# Tuning an antibody against Arabidopsis MKP1

Our target was MKP1, a protein tyrosine phosphatase from Arabidopsis thaliana. The site combined strands and their neighbouring loops with a helical face bearing several acidic residues, and the binder was an antibody Fv.

The target sequence: ECSKVADHIYVGGDAVAKDKSILKNNGITHILNCVGFICPEYFKSDFCYRSLWLQDSPSEDITSILYDVFDYFEDVREQSGRIFVHCCQGVSRSTSLVIAYLMWREGQSFDDAFQYVKSARGIADPNMGFACQLLQCQKRVHA

The starting antibody: VH: EVQLVESGGGLVQPGRSLRLSCTASGFTFGDYAMDWVRQAPGKGLEWVAEISSKAYHYDTYYAESVKGRFTISRDDSKSIVYLQMNSLRTEDTALYYCTRERPLSYYFDYWGKGTTVTVSS VL: DIQMTQSPSSVSASVGDRVTITCRASQSIRQWLNWYQQKPGKAPKLLIYKASSLQSGVPSRFSGSGSGTDFTLTISSLQPEDFASYFCQQSYSRRWTFGGGTKVEME

Predicted starting complex, target first:
């Protein structure tokens, strides 16, 4: 359940976040925990943690943090690190951030980026609010 | 230009309370996390507290030495960050700096001049 | 908490000297190390972030290197305005911690 969705980006749920051997075997160096109030930073001495508190709700605003997240993904890539991005099940919150990154980094449409992530992780399913937000910001991130 | 101006320092007795303020200008205040960092006379720097922006749900974090006694808060409409300091001790004596923090990278790119807190009987 | 140990605590140097300051973390912090300069009576100023990235407006004679536990700040040719104290700070994990500082003073 640890899915590689880009060269340096892996996605999963809390079950993977709790398993040091899976994280180590995938060469993970950094963890973006999208659910910081629910899931603790399990292995602080082994990995660099950054935590967000995103609700899986159509009303949660993810667009205001996207460029901070993109910059962080780029910082990890530039240092030859690998980042594991997780929420509870690795379905909506974590996958939405990766979809947005691919739209920005690769110039993909929302539909193409979503299909790409879904091909790597079949359970990827952003909630309707996140999907709408990413569609609405597509022109901005492509400019 | 970015400016951070601290106020509210002074001389207080141990066990008393004091509230520091930091007024920010020259940037979109609501987009940044804000921190307090202190420096005891002749000593190094010690991080004290952090409050995140609205986008990060105003999460707060504290150094072990102040947890339970200090409370960081902010008022985005006024561009002010506060530090409420209760049950002050002599070891809290320091110059207190207000700092701006880059989200997710956590470095302090702008600092105020500081406000002095002296705790003595 | 991650302990940051700086050395030396002070260094006497002359204008034009190459000065090297080191910072050691109690555990790996990868690239997440920042450097600050503090002149007497002034607030700290960011010099370098993420181990080696130069903050805007900082002269190119300042450079940072290192990863993991051992980091260095180098001033390639010391100038009169560089006499100051220098602090490292880890941004790897909360709680954020600073090194004890290094004072660079005129010989």
């Amino acid at each position: 359940e640890c899915s590689k969705v880009a060269d340096h980006i892996y996605v999963g749920g809390d079950a993977v976040a709790k398993d040091k051997s899976i994280l180590k075997n995938n060469g993970i160096t950094h963890i973006l925990n999208c659910v910081g109030f629910i899931c603790p930073e399990y292995f602080k001495s082994d990995f660099c943690y950054r935590s967000l508190w995103l609700q899986d709700s159509p009303s949660e605003d993810i667009t205001s943090i996207l460029y901070d997240v993109f910059d962080y993904f780029e910082d990890v890539r530039e240092q030859s690190g690998r980042i594991f991005v997780h929420c509870c099940q690795g379905v909506s919150r974590s996958t939405s951030l990766v979809i947005a990154y691919l739209m920005w980094r690769e110039g993909q449409s929302f539909d193409d980026a979503f299909q790409y992530v879904k091909s790597a992780r079949g359970i990827a399913d952003p909630n309707m609010g996140f999907a709408c937000q990413l569609l609405q910001c597509q022109k901005r991130v492509h400019a | 230009e970015v400016q951070l101006v601290e106020s509210g320092g002074g001389l207080v007795q141990p066990g008393r309370s004091l509230r520091l303020s930091c007024t920010a200008s020259g940037f979109t205040f609501g987009d940044y996390a804000m921190d307090w960092v202190r420096q005891a006379p002749g000593k190094g720097l010690e991080w004290v507290a952090e409050i995140s922006s609205k986008a990060y749900h105003y999460d707060t974090y504290y150094a072990e030495s102040v947890k339970g006694r200090f409370t960081i808060s902010r008022d985005d409409s006024k561009s002010i960050v506060y530090l409420q300091m209760n049950s002050l001790r002599t070891e809290d004596t320091a110059l207190y700096y207000c700092t701006r923090e880059r989200p997710l990278s956590y470095y302090f790119d702008y600092w105020g001049k500081g406000t002095t807190v002296t705790v003595s009987s | 908490d991650i302990q940051m140990t700086q050395s030396p605590s002070s260094v006497s140097a002359s204008v034009g000297d190459r000065v090297t300051i080191t910072c050691r973390a109690s555990q790996s912090i990868r690239q997440w190390l920042n450097w600050y300069q503090q002149k007497p009576g002034k607030a700290p100023k960011l010099l370098i972030y993420k181990a080696s990235s130069l903050q805007s407006g900082v002269p190119s004679r300042f450079s940072g290197s290192g990863s993991g536990t051992d980091f260095t700040l180098t001033i390639s040719s010391l100038q009169p305005e560089d006499f100051a104290s220098y602090f490292c700070q880890q941004s790897y994990s909360r709680r954020w911690t600073f090194g004890g500082g290094t004072k660079v003073e005129m010989e």

I'll write H: for the heavy chain and L: for the light chain, and leave target residues unprefixed. Numbering is sequential along each chain. All the structures and binding effects here came from computational prediction, and none from a laboratory test.

At the start, the heavy chain covered L52, W53 and the helix from I65 to Y72. The light chain reached H30, C48, D75 and Q79, and both chains met R50. Each mutant was built on the best design so far, which I'll call the working design, and compared with it.

## 1. L:W32S

We began in CDR-L1, where L:W32 hydrogen-bonded to H30 and lay against H30, C48 and Y72. With serine introduced, predicted binding stayed about the same, and we kept the tryptophan.

The serine only grazed C48 and R50, but L:R30 picked up H30, and L:Y92 bonded to the K44 backbone. Those additions may have offset the missing ring.

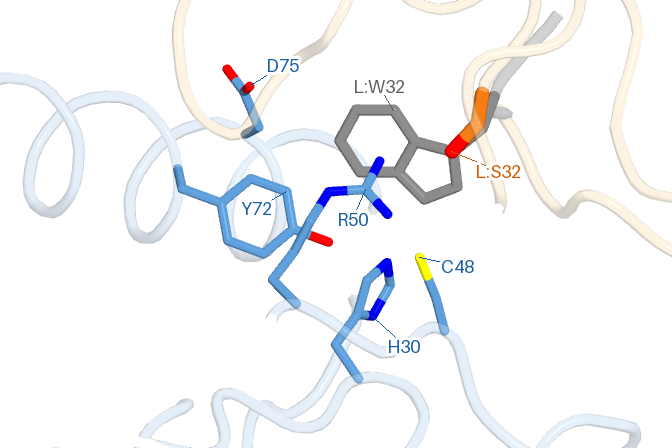
L:W32S beside H30, C48, R50, Y72 and D75, with the old side chain gray, the new one orange and target residues blue. Only one of the repeated predictions is pictured each time, with dashes for its possible hydrogen bonds; a bond that most other predictions lack is treated as absent in the text.

## 2. L:R95S

L:R95, in CDR-L3, had no lasting contact with the target. The serine variant gained predicted affinity and became the working design.

The serine had no steady partner either. Elsewhere, L:W32 settled against R50 and L:R30 left T29. Removing a long, charged side chain may have helped the loop sit better, but the contacts gave no clear explanation.

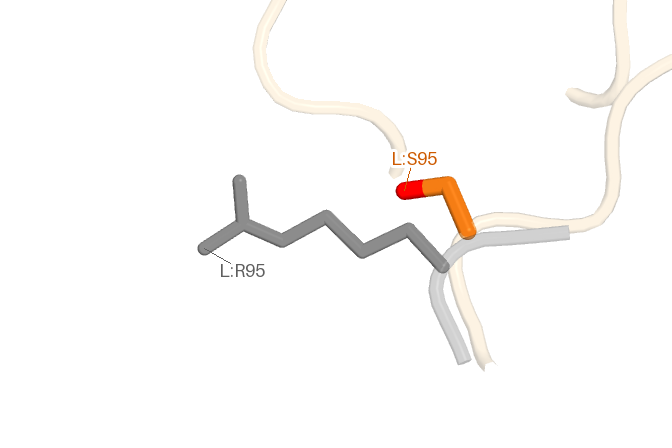
L:R95S, with no target residue near enough to draw.

## 3. H:Y56L

In CDR-H2, H:Y56 rested on L52 and I65 and hydrogen-bonded to D68. The leucine variant's modelled binding fell far short of the working design's, so the tyrosine stayed.

This complex could not be placed with confidence, so I can't describe new contacts. Leucine is hydrophobic but lacks both the flat ring and the hydroxyl, and this spot plausibly needed tyrosine's combination of packing and polar reach.

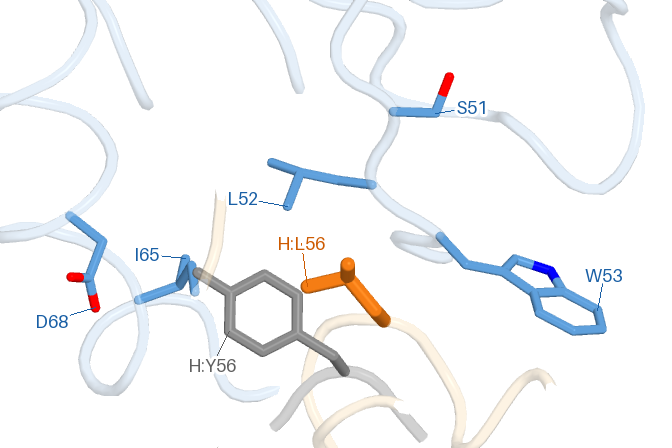
H:Y56L with S51, L52, W53, I65 and D68.

## 4. H:S52K

H:S52, in the same loop, made no steady contact with MKP1. For the lysine variant, binding was expected to be far stronger than the working design's, and we carried it forward.

Yet the lysine made no steady contact of its own. H:L104 gained Y72 and lost L52, L:R30 gained T29 and H30, L:W32 left R50, and L:Y92 lost its bond to the F47 backbone. An indirect effect on loop shape or charge balance was possible, though these small shifts did not explain so large a gain.

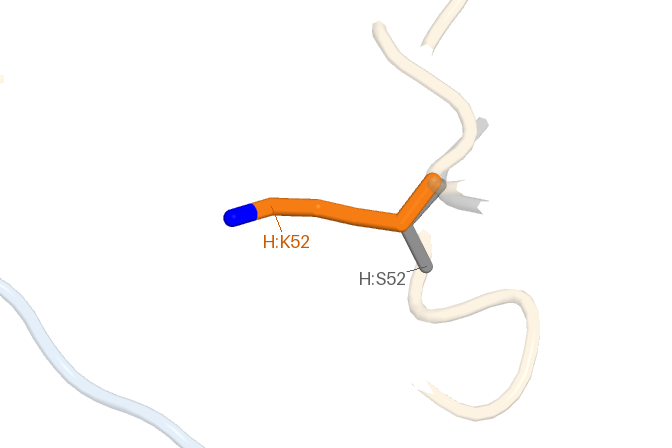
H:S52K, with no target residue within drawing distance.

## 5. L:S93Q

Back in CDR-L3, L:S93 only brushed K44. Mutation to glutamine left predicted affinity about where it was, and we did not adopt it.

The glutamine lay against K44 and bonded to its backbone. Other contacts were traded: L:K50 gained a salt bridge to E78, for example, while L:R30 lost H30 and its bond to the Q79 backbone. The gains and losses may have cancelled.

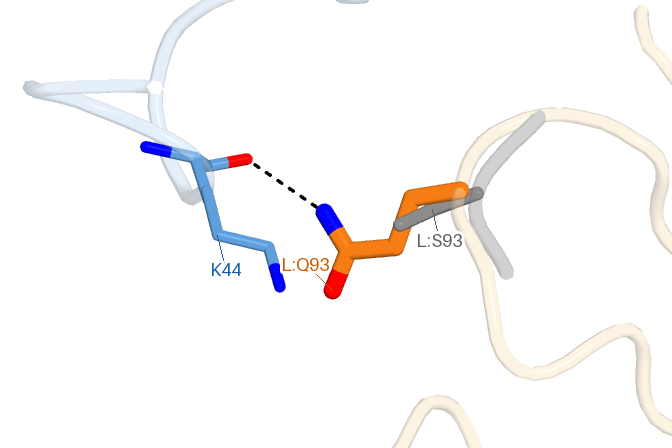
L:S93Q next to K44.

## 6. H:Y106E

H:Y106, in CDR-H3, leaned on R50. When glutamate was introduced, predicted binding weakened, and the working design stood.

The glutamate still touched R50 and even formed a salt bridge with it. So why the decline? Perhaps that pairing could not repay the cost of stripping water from a carboxylate and giving up an aromatic face against the arginine.

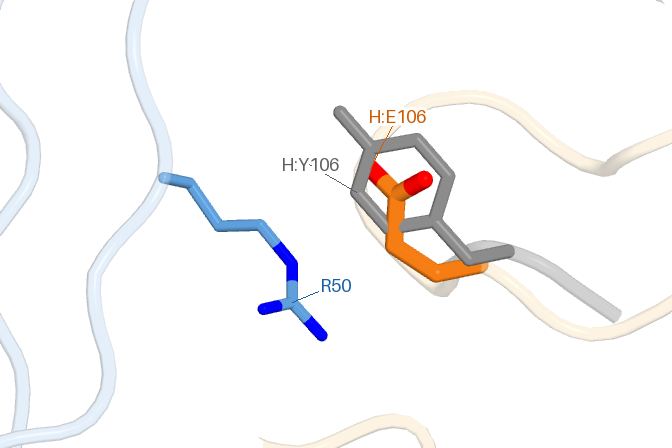
H:Y106E next to R50.

## 7. L:S93H

We returned to L:S93 and its glancing contact with K44, this time with histidine. The variant lost affinity in the prediction and was set aside.

The histidine pressed against K44 and bonded to the Y49 backbone, while L:R30 lost its bond to the Q79 backbone. My inference is that the rigid ring fitted this stretch awkwardly, and its hydrogen bond did not compensate.

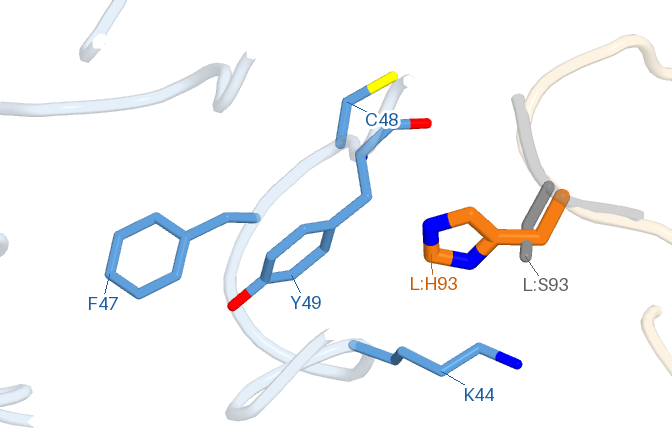
L:S93H among K44, F47, C48 and Y49.

## 8. L:S93N

Next, asparagine replaced that same serine at the edge of K44. This variant's computed binding outperformed the working design's, and we adopted it.

The asparagine rested on K44 and hydrogen-bonded to the backbones of K44, F47 and Y49, with no contacts lost elsewhere. An amide can both donate and accept hydrogen bonds. Because the longer glutamine had brought no benefit, the likely advantage was an amide held at a suitable distance.

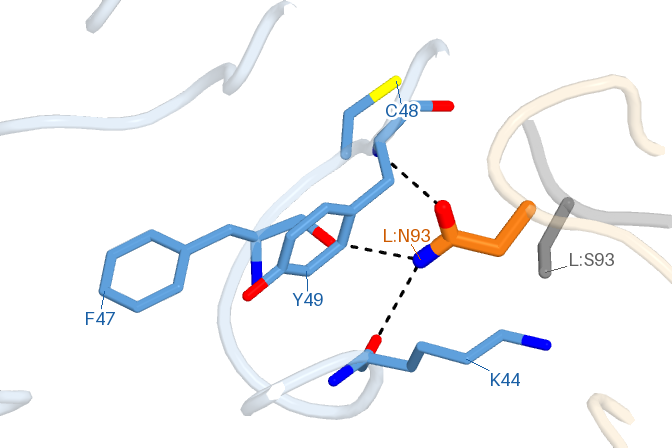
L:S93N among K44, F47, C48 and Y49.

## 9. H:S105Q and L:Q31N

Here two mutations came together. H:S105 had skimmed R50 and D75, and L:Q31 had lain against Q79. For the double mutant, binding was expected to be slightly stronger than the working design's, and both mutations went forward.

H:Q105 hydrogen-bonded to D75, and L:N31 to Q79. In addition, H:D59 met F37 and L:R30 settled on Q79. Better polar pairing along the helix probably helped, but neither mutation could be credited alone.

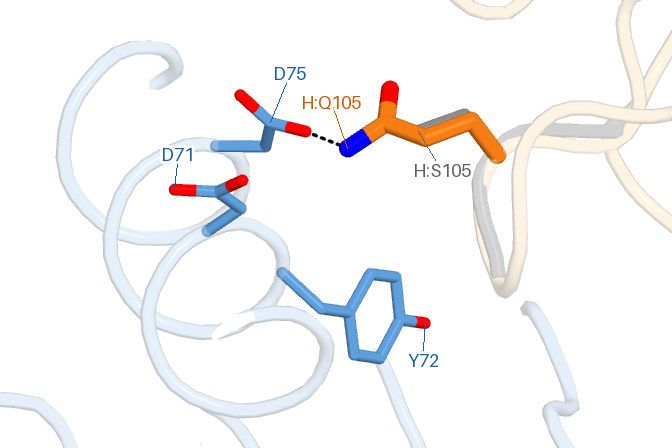
H:S105Q with D71, Y72 and D75.

## 10. H:A55L and L:Y92I

H:A55 had scarcely reached S64 and I65. L:Y92 had covered F47 and C48, bonded to the C48 backbone, and used its own backbone to bond to R50. Together, the mutations severely compromised predicted affinity, and we dropped them.

No reliable arrangement of the complex emerged. Losing the well-connected tyrosine seemed a likely cause, but crowding by the leucine could have contributed too.

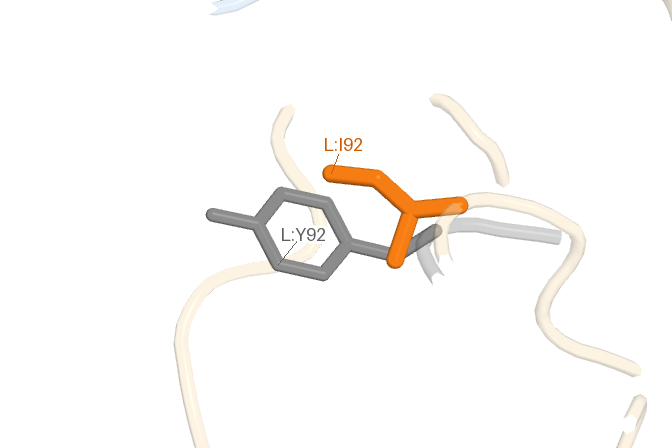
L:Y92I, with the old binder laid onto the new pose and no target residue near enough to draw.

## 11. H:Y56H and L:R30Y

H:Y56 still spanned L52, I65 and D68. L:R30 lay along T29, H30 and Q79, bonding to both the backbone and side chain of Q79. With histidine and tyrosine introduced respectively, modelled binding weakened, and neither was kept.

H:H56 retained I65 and the bond to D68 but lost L52. L:Y30 retained T29 and H30 but lost Q79. H:L104 also left Y72, while CDR-H2 added contacts with W53 and E60. Each replacement did only part of its predecessor's job, so either might have been responsible.

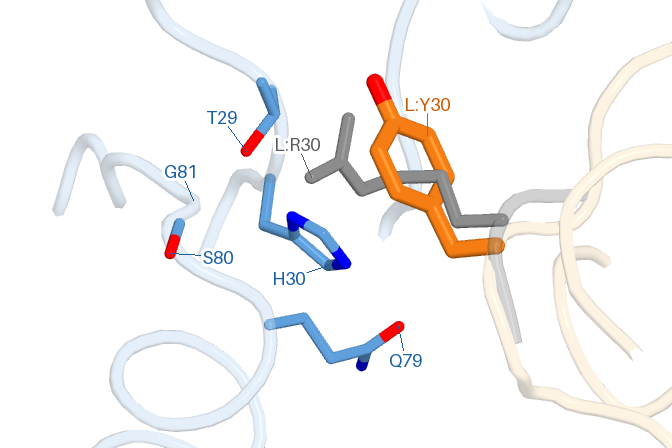
L:R30Y with T29, H30, Q79, S80 and G81.

## 12. L:N93V and L:R94S

L:N93 had bonded to the backbones of K44, F47 and Y49, and L:R94 had reached K44 through its own backbone. This variant's predicted binding underperformed the working design's, so both residues stayed as they were.

The valine touched K44, C48 and Y49 without hydrogen bonds, whereas the serine preserved the backbone link to K44. That pointed toward the missing amide, although the mutations were not separated, and H:L104 and L:R30 also lost some packing.

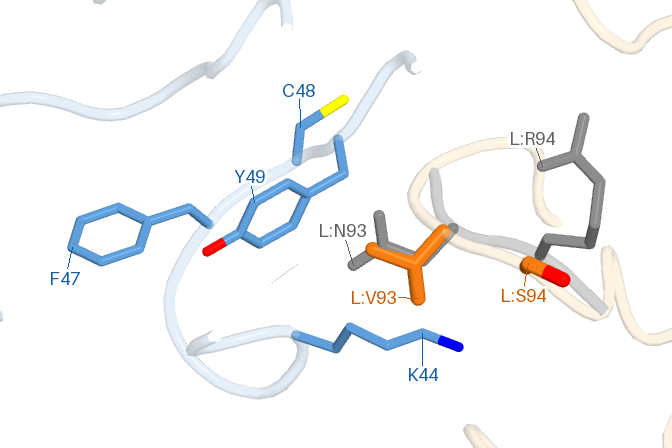
L:N93V and L:R94S with K44, F47, C48 and Y49.

## 13. H:A55N

H:A55 sat at the fringe of S64 and I65. For the asparagine variant, expected binding was on par with the working design's, and the alanine remained.

The asparagine rested against S64 but formed no hydrogen bond. A little extra contact at this edge apparently counted for little.

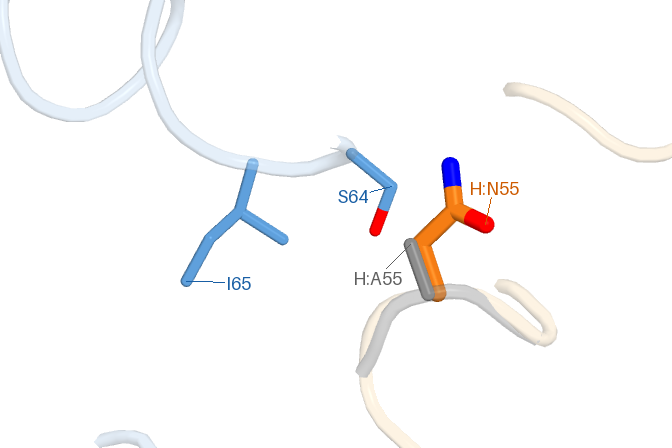
H:A55N beside S64 and I65.

## 14. H:D59V and L:R94N

H:D59 had touched F37, and L:R94 had its backbone bond to K44. The paired mutations left computed affinity essentially unchanged and were not carried forward.

The valine reached both F37 and W53, and its CDR-H2 neighbours added contacts there. Meanwhile, L:N94 had no steady partner and L:N93 lost K44. Better hydrophobic packing on one side may have balanced lost hydrogen bonds on the other.

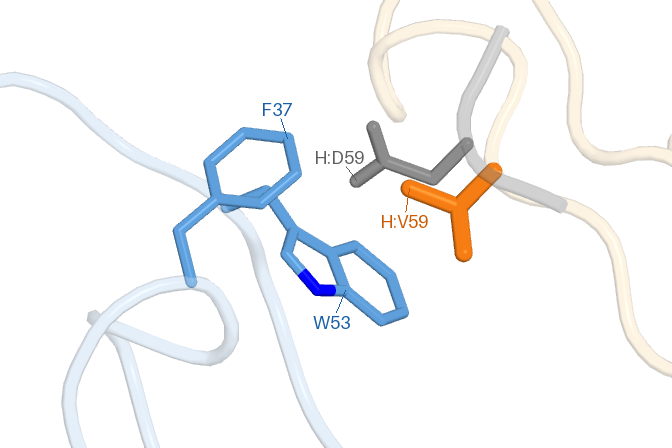
H:D59V beside F37 and W53.

## The resulting design and its lessons

The best design overall was mutant 9, carrying H:S52K, H:S105Q, L:Q31N, L:S93N and L:R95S. Its predicted binding was far better than the start's, and its interface was modelled with confidence.

Its sequence: VH: EVQLVESGGGLVQPGRSLRLSCTASGFTFGDYAMDWVRQAPGKGLEWVAEIKSKAYHYDTYYAESVKGRFTISRDDSKSIVYLQMNSLRTEDTALYYCTRERPLQYYFDYWGKGTTVTVSS VL: DIQMTQSPSSVSASVGDRVTITCRASQSIRNWLNWYQQKPGKAPKLLIYKASSLQSGVPSRFSGSGSGTDFTLTISSLQPEDFASYFCQQSYNRSWTFGGGTKVEME

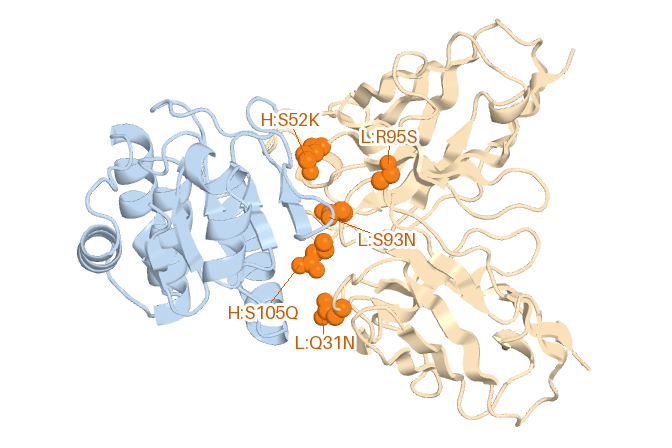
The whole final complex, with the target pale blue, the binder pale orange and side chains that differ from the start as orange spheres.

So what did MKP1 want from a binder? The predictions favored aromatic residues at H:Y56, bridging L52, I65 and D68, and at H:Y106, against R50. They probably favored one at L:Y92 too, though it was changed only in a pair. L:W32 made broad contacts yet tolerated serine when tested. Hydrophobic H:L104 and the salt bridges from H:R102 to D71 and L:K50 to D75 also carried the modelled interface, but were never varied.

Among the polar positions, the predictions favored a short amide at L:N93, facing the target's backbone. More modestly, they favored H:Q105 and L:N31 together, facing D75 and Q79. They also preferred H:K52 and L:S95, neither of which steadily touched the target.

They argued against leucine at H:56, glutamate at H:106 and histidine at L:93, and against the paired changes that removed L:Y92, L:R30 or L:N93. On this surface, a new salt bridge or hydrogen bond did not by itself ensure stronger predicted binding, and the side chain's length and shape seemed to matter as well.